# A minibinder interface on a SycD/LcrH chaperone

An arginine provides the only positively charged side chain in this site, which otherwise offers leucines, methionines, aromatic rings, amides and aspartates. The target is a SycD/LcrH family type III secretion system chaperone from *Aeromonas jandaei*, and the binder is a helical miniprotein of 64 residues. All structures and outcomes here are computational predictions and may not reflect real binding.

Target sequence: MKAKRNDDVDNLEAVRNYFNQGGTLHALMDVSLDDLDVIYAYACQLFKSADYPAAKRYYMLLTNLCHWQYDYWLALGLCCQRLEEHDEAIFSLVKAALLRLDDPQPVYLAGISYRLIGNLEQAHKAFQGALKWCSNKSQYDAIKTEVLYQLSLMENM

Starting binder: MTPEQRKEIIEILASDLGLYYQLADILANEFDEENEEVKERLKNIAKKFGFTDEELEELEEEAR

A model of the two together, with the target as the first chain:
Amino acid sequence: MKAKRNDDVDNLEAVRNYFNQGGTLHALMDVSLDDLDVIYAYACQLFKSADYPAAKRYYMLLTNLCHWQYDYWLALGLCCQRLEEHDEAIFSLVKAALLRLDDPQPVYLAGISYRLIGNLEQAHKAFQGALKWCSNKSQYDAIKTEVLYQLSLMENM
Amino acid sequence: MTPEQRKEIIEILASDLGLYYQLADILANEFDEENEEVKERLKNIAKKFGFTDEELEELEEEAR
């Protein structure tokens, strides 16, 4: 009986090591990337049809099966925003941002959700961070325009 | 990683993430006639997490 408790501690350490090395639950369960691609395509189809509650169910499954996939976290965050579930949107968008640290898009979107729930301090931090990642890269000109607009609305900057 | 350790890790993760209930919710709500390929892939995933054929049939009946 006590050996099983020691095994549980060892197993939690093994879980941490597996994930730190880039492991995912879907790989551990022999769920293929093709399975995930088919499910993701269907979830995106539901999202485009504005069936956000259905799309959310699939995106939540996808983030659990592959928590290292930026696209899944971004899609879940956008879906939660459409559902006005801003706490869940922020959580998902922060996860996406951590997966691509120099990408302004998830940070900007998190800023929008922070503003809508009234957390103006965090919204300002998010927009400033997004602005930093836009830098002078032309591919981010549209986000940069939106970020500057949001910052001007908040405090006449 | 040993096969026994792998099995225990999967059980811990599935429990902590609520995957059984998450899959049941999807299957109960998405078992209409819309997409047979997605339904088959979800059933196969659910079986890997321990759903029986009887449970899958029950969920499919509830979705109708």
């Amino acid at each position: 009986m006590k050996a099983k408790r020691n095994d549980d501690v060892d197993n939690l350490e093994a879980v941490r090591n597996y994930f730190n090395q880039g492991g995912t639950l879907h790989a551990l369960m022999d769920v293929s990337l093709d399975d995930l691609d088919v499910i993701y395509a269907y979830a995106c189809q539901l999202f485009k049809s504005a069936d956000y509650p259905a799309a959310k169910r699939y995106y939540m499954l996808l983030t659990n099966l592959c928590h290292w996939q930026y696209d899944y976290w971004l899609a879940l965050g956008l879906c939660c925003q459409r559902l006005e579930e801003h706490d869940e949107a922020i959580f998902s968008l922060v996860k996406a941002a951590l997966l691509r640290l120099d990408d302004p898009q998830p940070v900007y979107l998190a800023g929008i959700s922070y503003r809508l729930i009234g957390n103006l301090e965090q919204a300002h931090k998010a927009f400033q961070g997004a602005l930093k990642w836009c830098s002078n890269k032309s591919q981010y000109d549209a986000i940069k325009t939106e970020v500057l607009y949001q910052l001007s609305l908040m405090e006449n900057m | 990683m040993t096969p026994e350790q792998r099995k225990e890790i999967i059980e811990i993760l599935a429990s902590d993430l609520g995957l059984y209930y998450q899959l049941a919710d999807i299957l109960a709500n998405e078992f209409d006639e819309e997409n047979e390929e997605v339904k088959e892939r979800l059933k196969n995933i659910a079986k890997k997490f321990g759903f029986t054929d009887e449970e899958l049939e029950e969920l499919e009946e509830e979705a109708r």

Each candidate is built on the best design so far. Substituted residues belong to the binder, and the partners they contact belong to the target.

## The acidic rim and the binder's first helix

E37L/K48R alters Glu37, which rests on the target's Val38, and Lys48, which touches Met29 and hydrogen-bonds to the Asp30 backbone. Engineered into the starting design, the pair is predicted to loosen binding. Both positions keep their contacts and Arg48 adds packing against Asp30, while the binder's Arg41 stops packing against Asp35. These small shifts leave the loss unexplained.

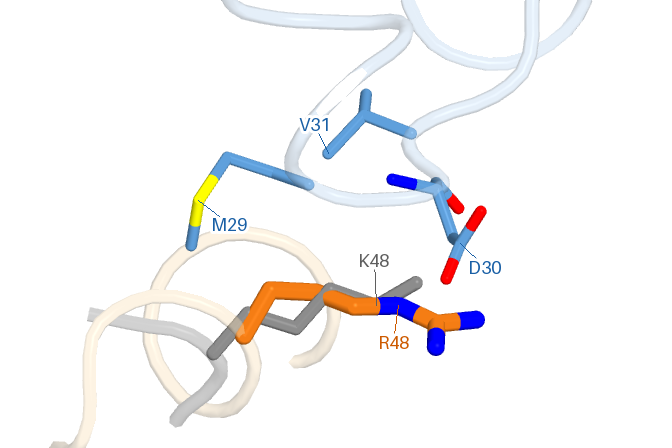
K48R beside target Met29, Asp30 and Val31, with the old side chain gray, the new one orange and the target blue. In every panel, a dashed line is a polar contact in that particular model; a bond that most other predictions lack is treated as absent in the text.

E8D/D25E/R41M replaces Glu8, hydrogen-bonded to Asn11; Asp25, salt-bridged to Arg57; and Arg41, salt-bridged to Asp34 and Asp35. Against the target, this variant is predicted to perform worse than the starting design. Asp8 only grazes Asn11, Glu25 touches Arg57 without bridging, and Met41 lies against Asp35, Val38 and Ile39. The lost charge pairs are a likely cause.

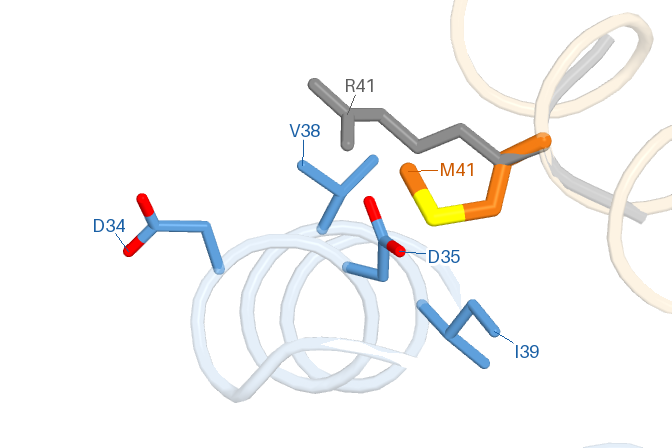
R41M with target Asp34, Asp35, Val38 and Ile39.

P3Q/I9V changes Pro3, which has no lasting contact, and Ile9, which meets Ala14 and Val15. Swapped in, the pair leaves predicted binding about the same and is not kept. Val9 reaches only Val15, so the Ala14 contact appears dispensable.

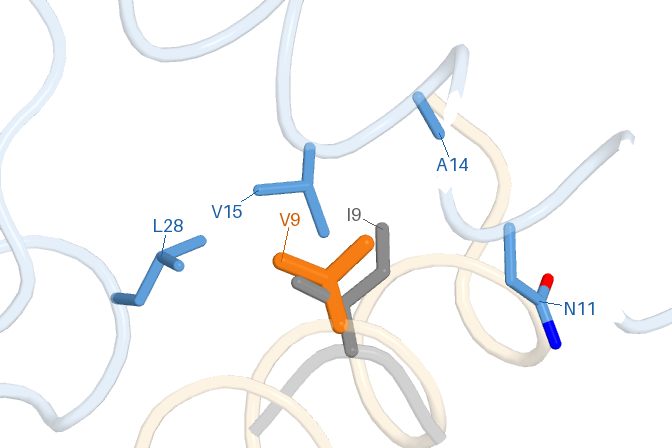
I9V with target Asn11, Ala14, Val15 and Leu28.

## The nonpolar face

I9V/I26F/L56I shortens Ile9 again and changes Ile26, seated against Arg57, Tyr58 and Leu61, along with the noncontacting Leu56. We would expect weaker binding than with the starting design. Phe26 keeps the same partners, but the binder's Leu13 loses Leu25 and its Leu17 loses Asn64. The bulky ring may shift the binder, although L56I could contribute.

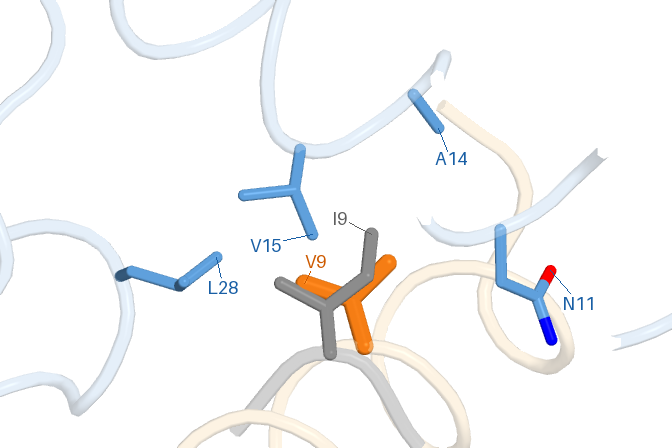
I9V near target Asn11, Ala14, Val15 and Leu28.

I9V/L19I/I26L revisits Ile9 and Ile26 and also replaces Leu19, which contacts Leu25 and Asn64. Predicted binding improves, and this becomes the best design so far. Ile19 and Leu26 retain their predecessors' partners, and the binder's Lys48 gains packing against Asp30. Different side-chain branching may fit the surface better, but no single substitution can be credited.

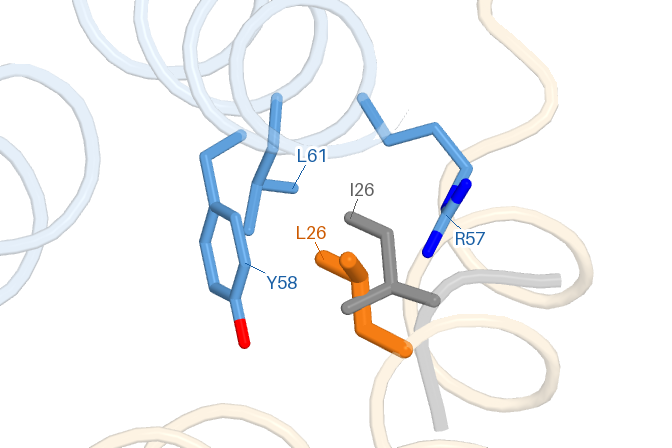
I26L against target Arg57, Tyr58 and Leu61.

E8K/E11R reverses the charges of Glu8, now just brushing Asn11, and Glu11, which has no lasting partner. Engineered into the best design so far, the pair is expected to preserve binding and is not retained. Lys8 settles against Asn11 and Arg11 stays free, suggesting that charge matters little here.

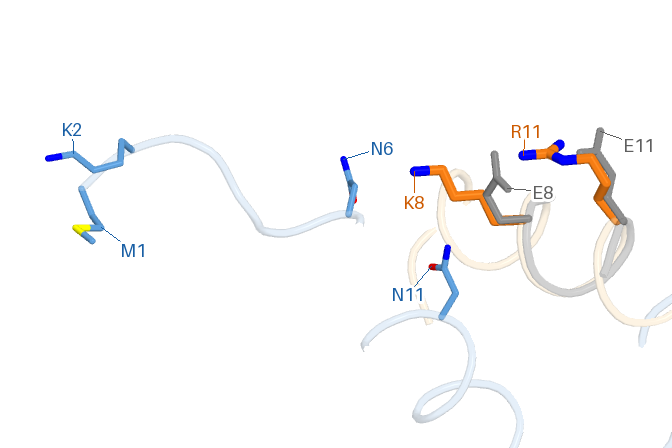
E8K and E11R with target Met1, Lys2, Asn6 and Asn11.

Q5N/L13F changes Gln5, which skims Asp10, Asn11 and Ala14, and Leu13, which lies against Phe19 and Leu25. The variant is predicted to perform worse than the best design so far. Phe13 keeps only Phe19, and the binder's Arg6 and Ile10 stop packing against Leu28. The ring may be too large for the helix to seat closely.

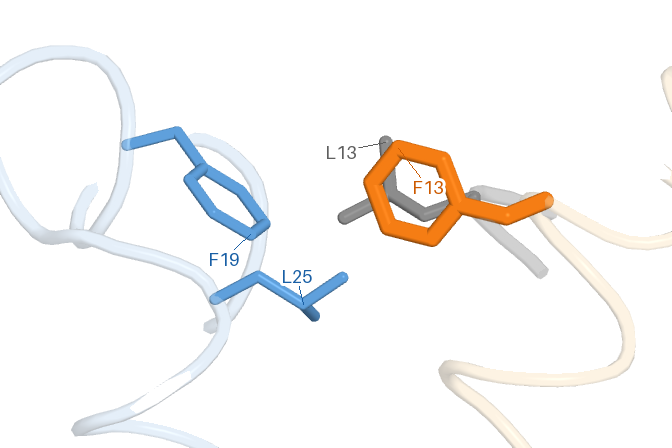
L13F with target Phe19 and Leu25, the earlier binder superposed on the new pose.

## Around the target's Asp35 and Asn64

E8I/R41F puts nonpolar residues in place of Glu8, beside Asn11, and Arg41, paired with Asp34 and Asp35. The change is predicted to impair binding. Ile8 touches Asn11 and Phe41 covers Asp35 and Val38, but such packing probably cannot make up for the salt bridges.

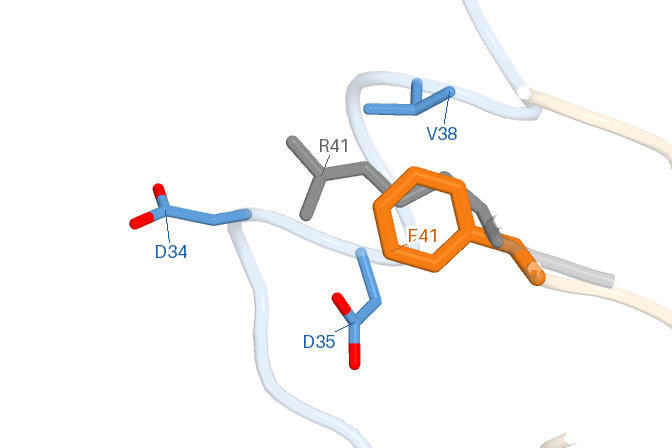
R41F with target Asp34, Asp35 and Val38.

L17Y/Q22W/R41H replaces Arg41 together with Leu17 and Gln22. Both of the latter hydrogen-bond to Asn64, Leu17 through its backbone, and Gln22 also touches Leu61. We would expect far weaker binding than with the best design so far. Tyr17 disengages, Trp22 meets Met60 and Leu61 but not Asn64, and His41 offers only a hydrogen bond and packing. Disrupting two polar anchors together may explain the large drop.

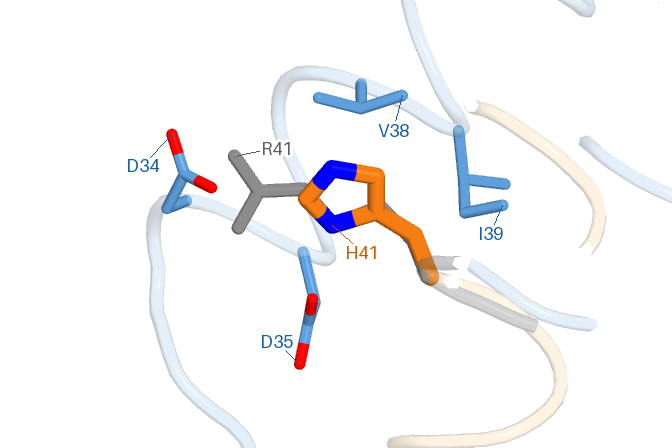
R41H with target Asp34, Asp35, Val38 and Ile39.

Q22L/R41N again alters Gln22 at Asn64 and Arg41 at the aspartates. Predicted binding deteriorates. Leu22 contacts Met60 and Leu61 but leaves Asn64, and Asn41 hydrogen-bonds to Asp35. A short, neutral amide seems a poor stand-in for arginine, although Leu22 may share the blame.

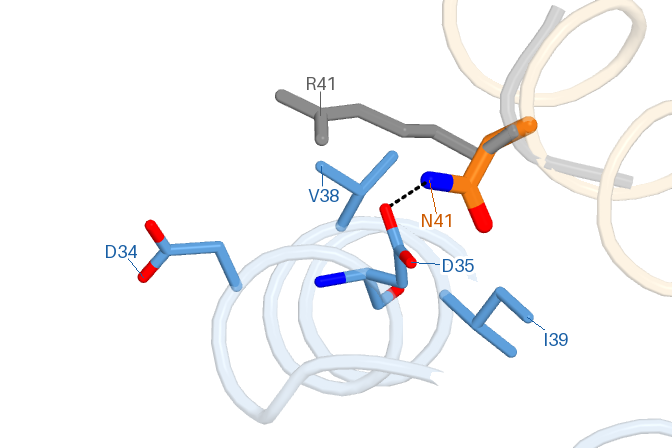
R41N with target Asp34, Asp35, Val38 and Ile39.

## The binder's loop and central contacts

E30F/N35M changes two loop residues: Glu30, in faint contact with Tyr42 and Tyr58, and Asn35, hydrogen-bonded to Tyr42. The pair is predicted to loosen binding greatly. No reliable bound arrangement emerges, so new contacts cannot be assigned. The loop may need polar residues to hold its shape.

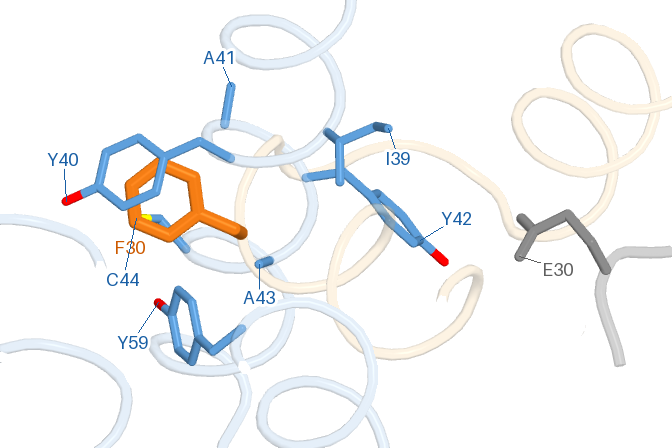
E30F near target Ile39, Tyr40, Tyr42 and Tyr59, the variant superposed on the earlier design's pose.

Q22M/E37H replaces Gln22, at Leu61 and Asn64, and Glu37, at Val38. The variant is predicted to perform on par with the best design so far, which stays unchanged. His37 scarcely reaches Val38, while Met22 spans Met60, Leu61 and Asn64. That broader packing may offset the missing hydrogen bond.

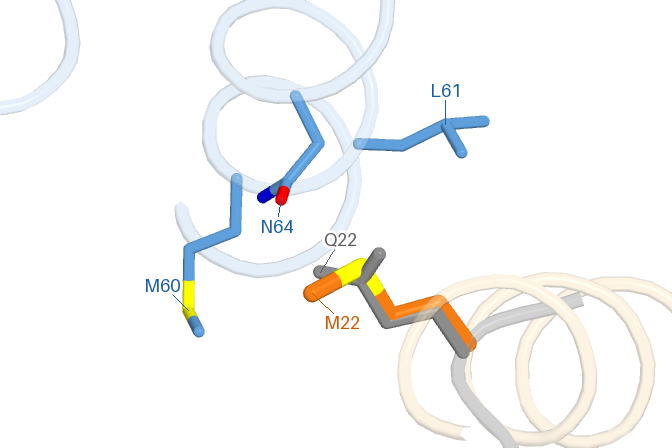
Q22M with target Met60, Leu61 and Asn64.

L17N/L26F alters Leu17, against Asn64, and Leu26, against Arg57, Tyr58 and Leu61. Swapped in, these substitutions are predicted to impair binding. Asn17 finds no lasting partner, and although Phe26 keeps all three, the binder's Gln22 loses Leu61. Either the lost Asn64 contact or crowding by the ring could be responsible.

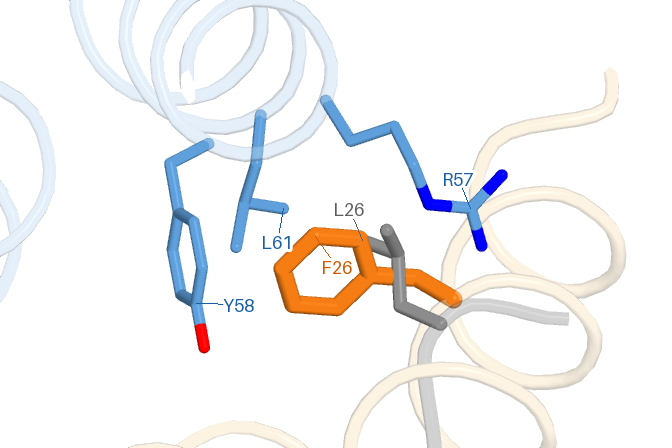
L26F with target Arg57, Tyr58 and Leu61, the earlier binder superposed on the new pose.

D25G/F49E removes Asp25, salt-bridged to Arg57, and Phe49, nestled among Leu25, Met29 and Leu65. We would expect much weaker binding. Gly25 makes no lasting contact, Glu49 retains only Met29, and the binder's Arg41 loses its Asp34 bridge. A carboxylate in a hydrophobic pocket is probably costly, and glycine may also weaken the helix.

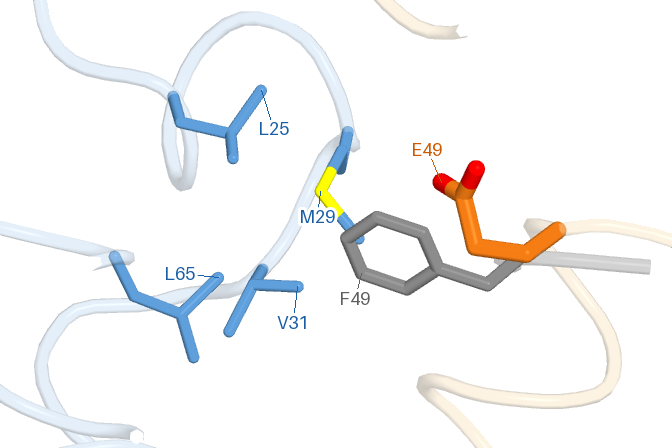
F49E with target Leu25, Met29, Val31 and Leu65.

## The target's Arg57 and N-terminal region

E8K/N29E changes Glu8 and Asn29, which lightly touch Asn11 and Arg57, respectively. Predicted binding improves, making this the best design so far. Lys8 rests on Asn11, Glu29 forms a salt bridge with Arg57, and the binder's Asp25 adds a backbone hydrogen bond to that arginine. The second carboxylate is a plausible reason, since E8K brought no gain alongside E11R, but neither substitution is tested alone.

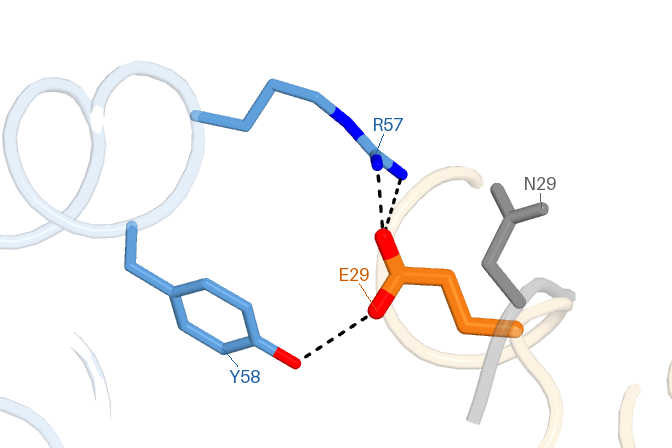
N29E with target Arg57 and Tyr58.

L13E/L23A replaces Leu13, against Phe19 and Leu25, and Leu23, against Leu61. The pair is predicted to loosen binding sharply. Glu13 holds a charge against the same nonpolar partners, Ala23 falls out of contact, and the binder's Asp25 loses its bonds to Arg57. Poorer hydrophobic packing probably unsettles the neighboring polar contacts.

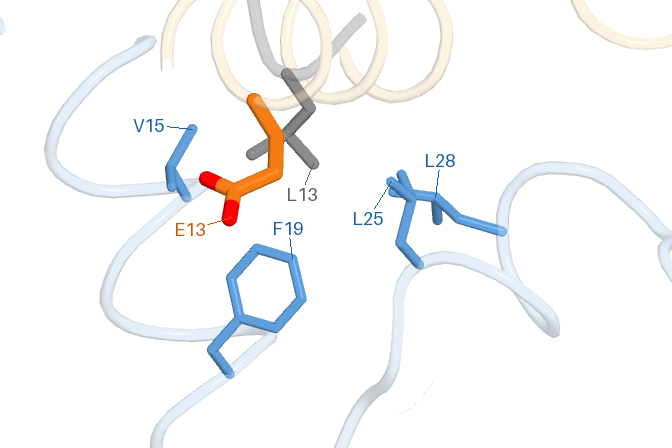
L13E with target Val15, Phe19, Leu25 and Leu28.

K7R/I12L/E33A changes Ile12, which grazes Asn11, and the noncontacting Lys7 and Glu33. The variant is predicted to perform worse than the best design so far. The new Leu12 brushes the target's own Leu12, and Arg7 and Ala33 stay free. The contacts offer no clear explanation.

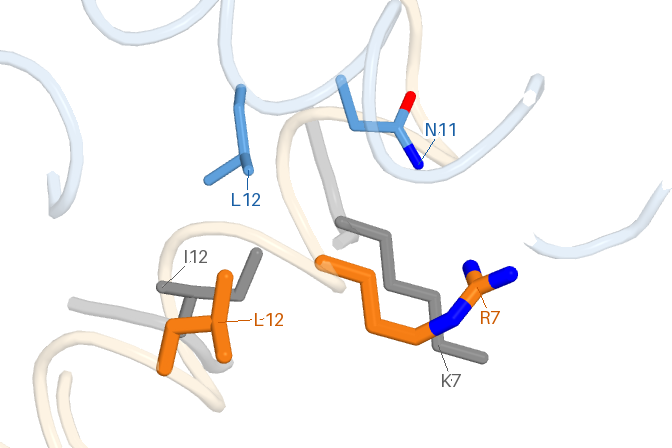
I12L and K7R with target Asn11 and Leu12.

## What the target favors

The best design overall carries E8K/I9V/L19I/I26L/N29E. It is predicted to bind more strongly than the starting design, with a confidently modelled interface.

Final binder: MTPEQRKKVIEILASDLGIYYQLADLLAEEFDEENEEVKERLKNIAKKFGFTDEELEELEEEAR

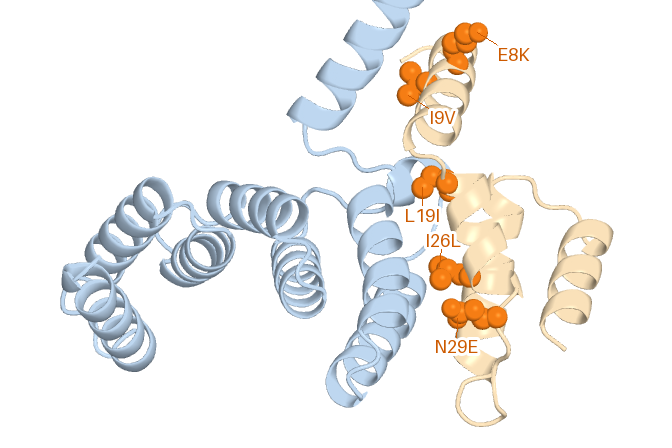
The final complex, with the target pale blue, the binder pale orange and side chains that differ from the start as orange spheres.

The predictions favor a nonpolar center flanked by complementary charges, though every inference rests on combined substitutions. At the center, the binder's Leu13, Ile19 and Phe49 cover the target's Phe19, Leu25, Met29 and Leu65, while its Leu23 and Leu26 meet the target's Leu61. The target's Arg57 suits carboxylates at binder positions 25 and 29, and its Asp34 and Asp35 suit arginine at 41. Near the target's Asn64, the models favor leucine at binder position 17 and glutamine or methionine at 22.

The same predictions argue against phenylalanine at binder positions 13 and 26, acidic residues at 13 and 49, truncation at 23 or 25, replacement of Arg41, and making loop positions 30 and 35 hydrophobic together.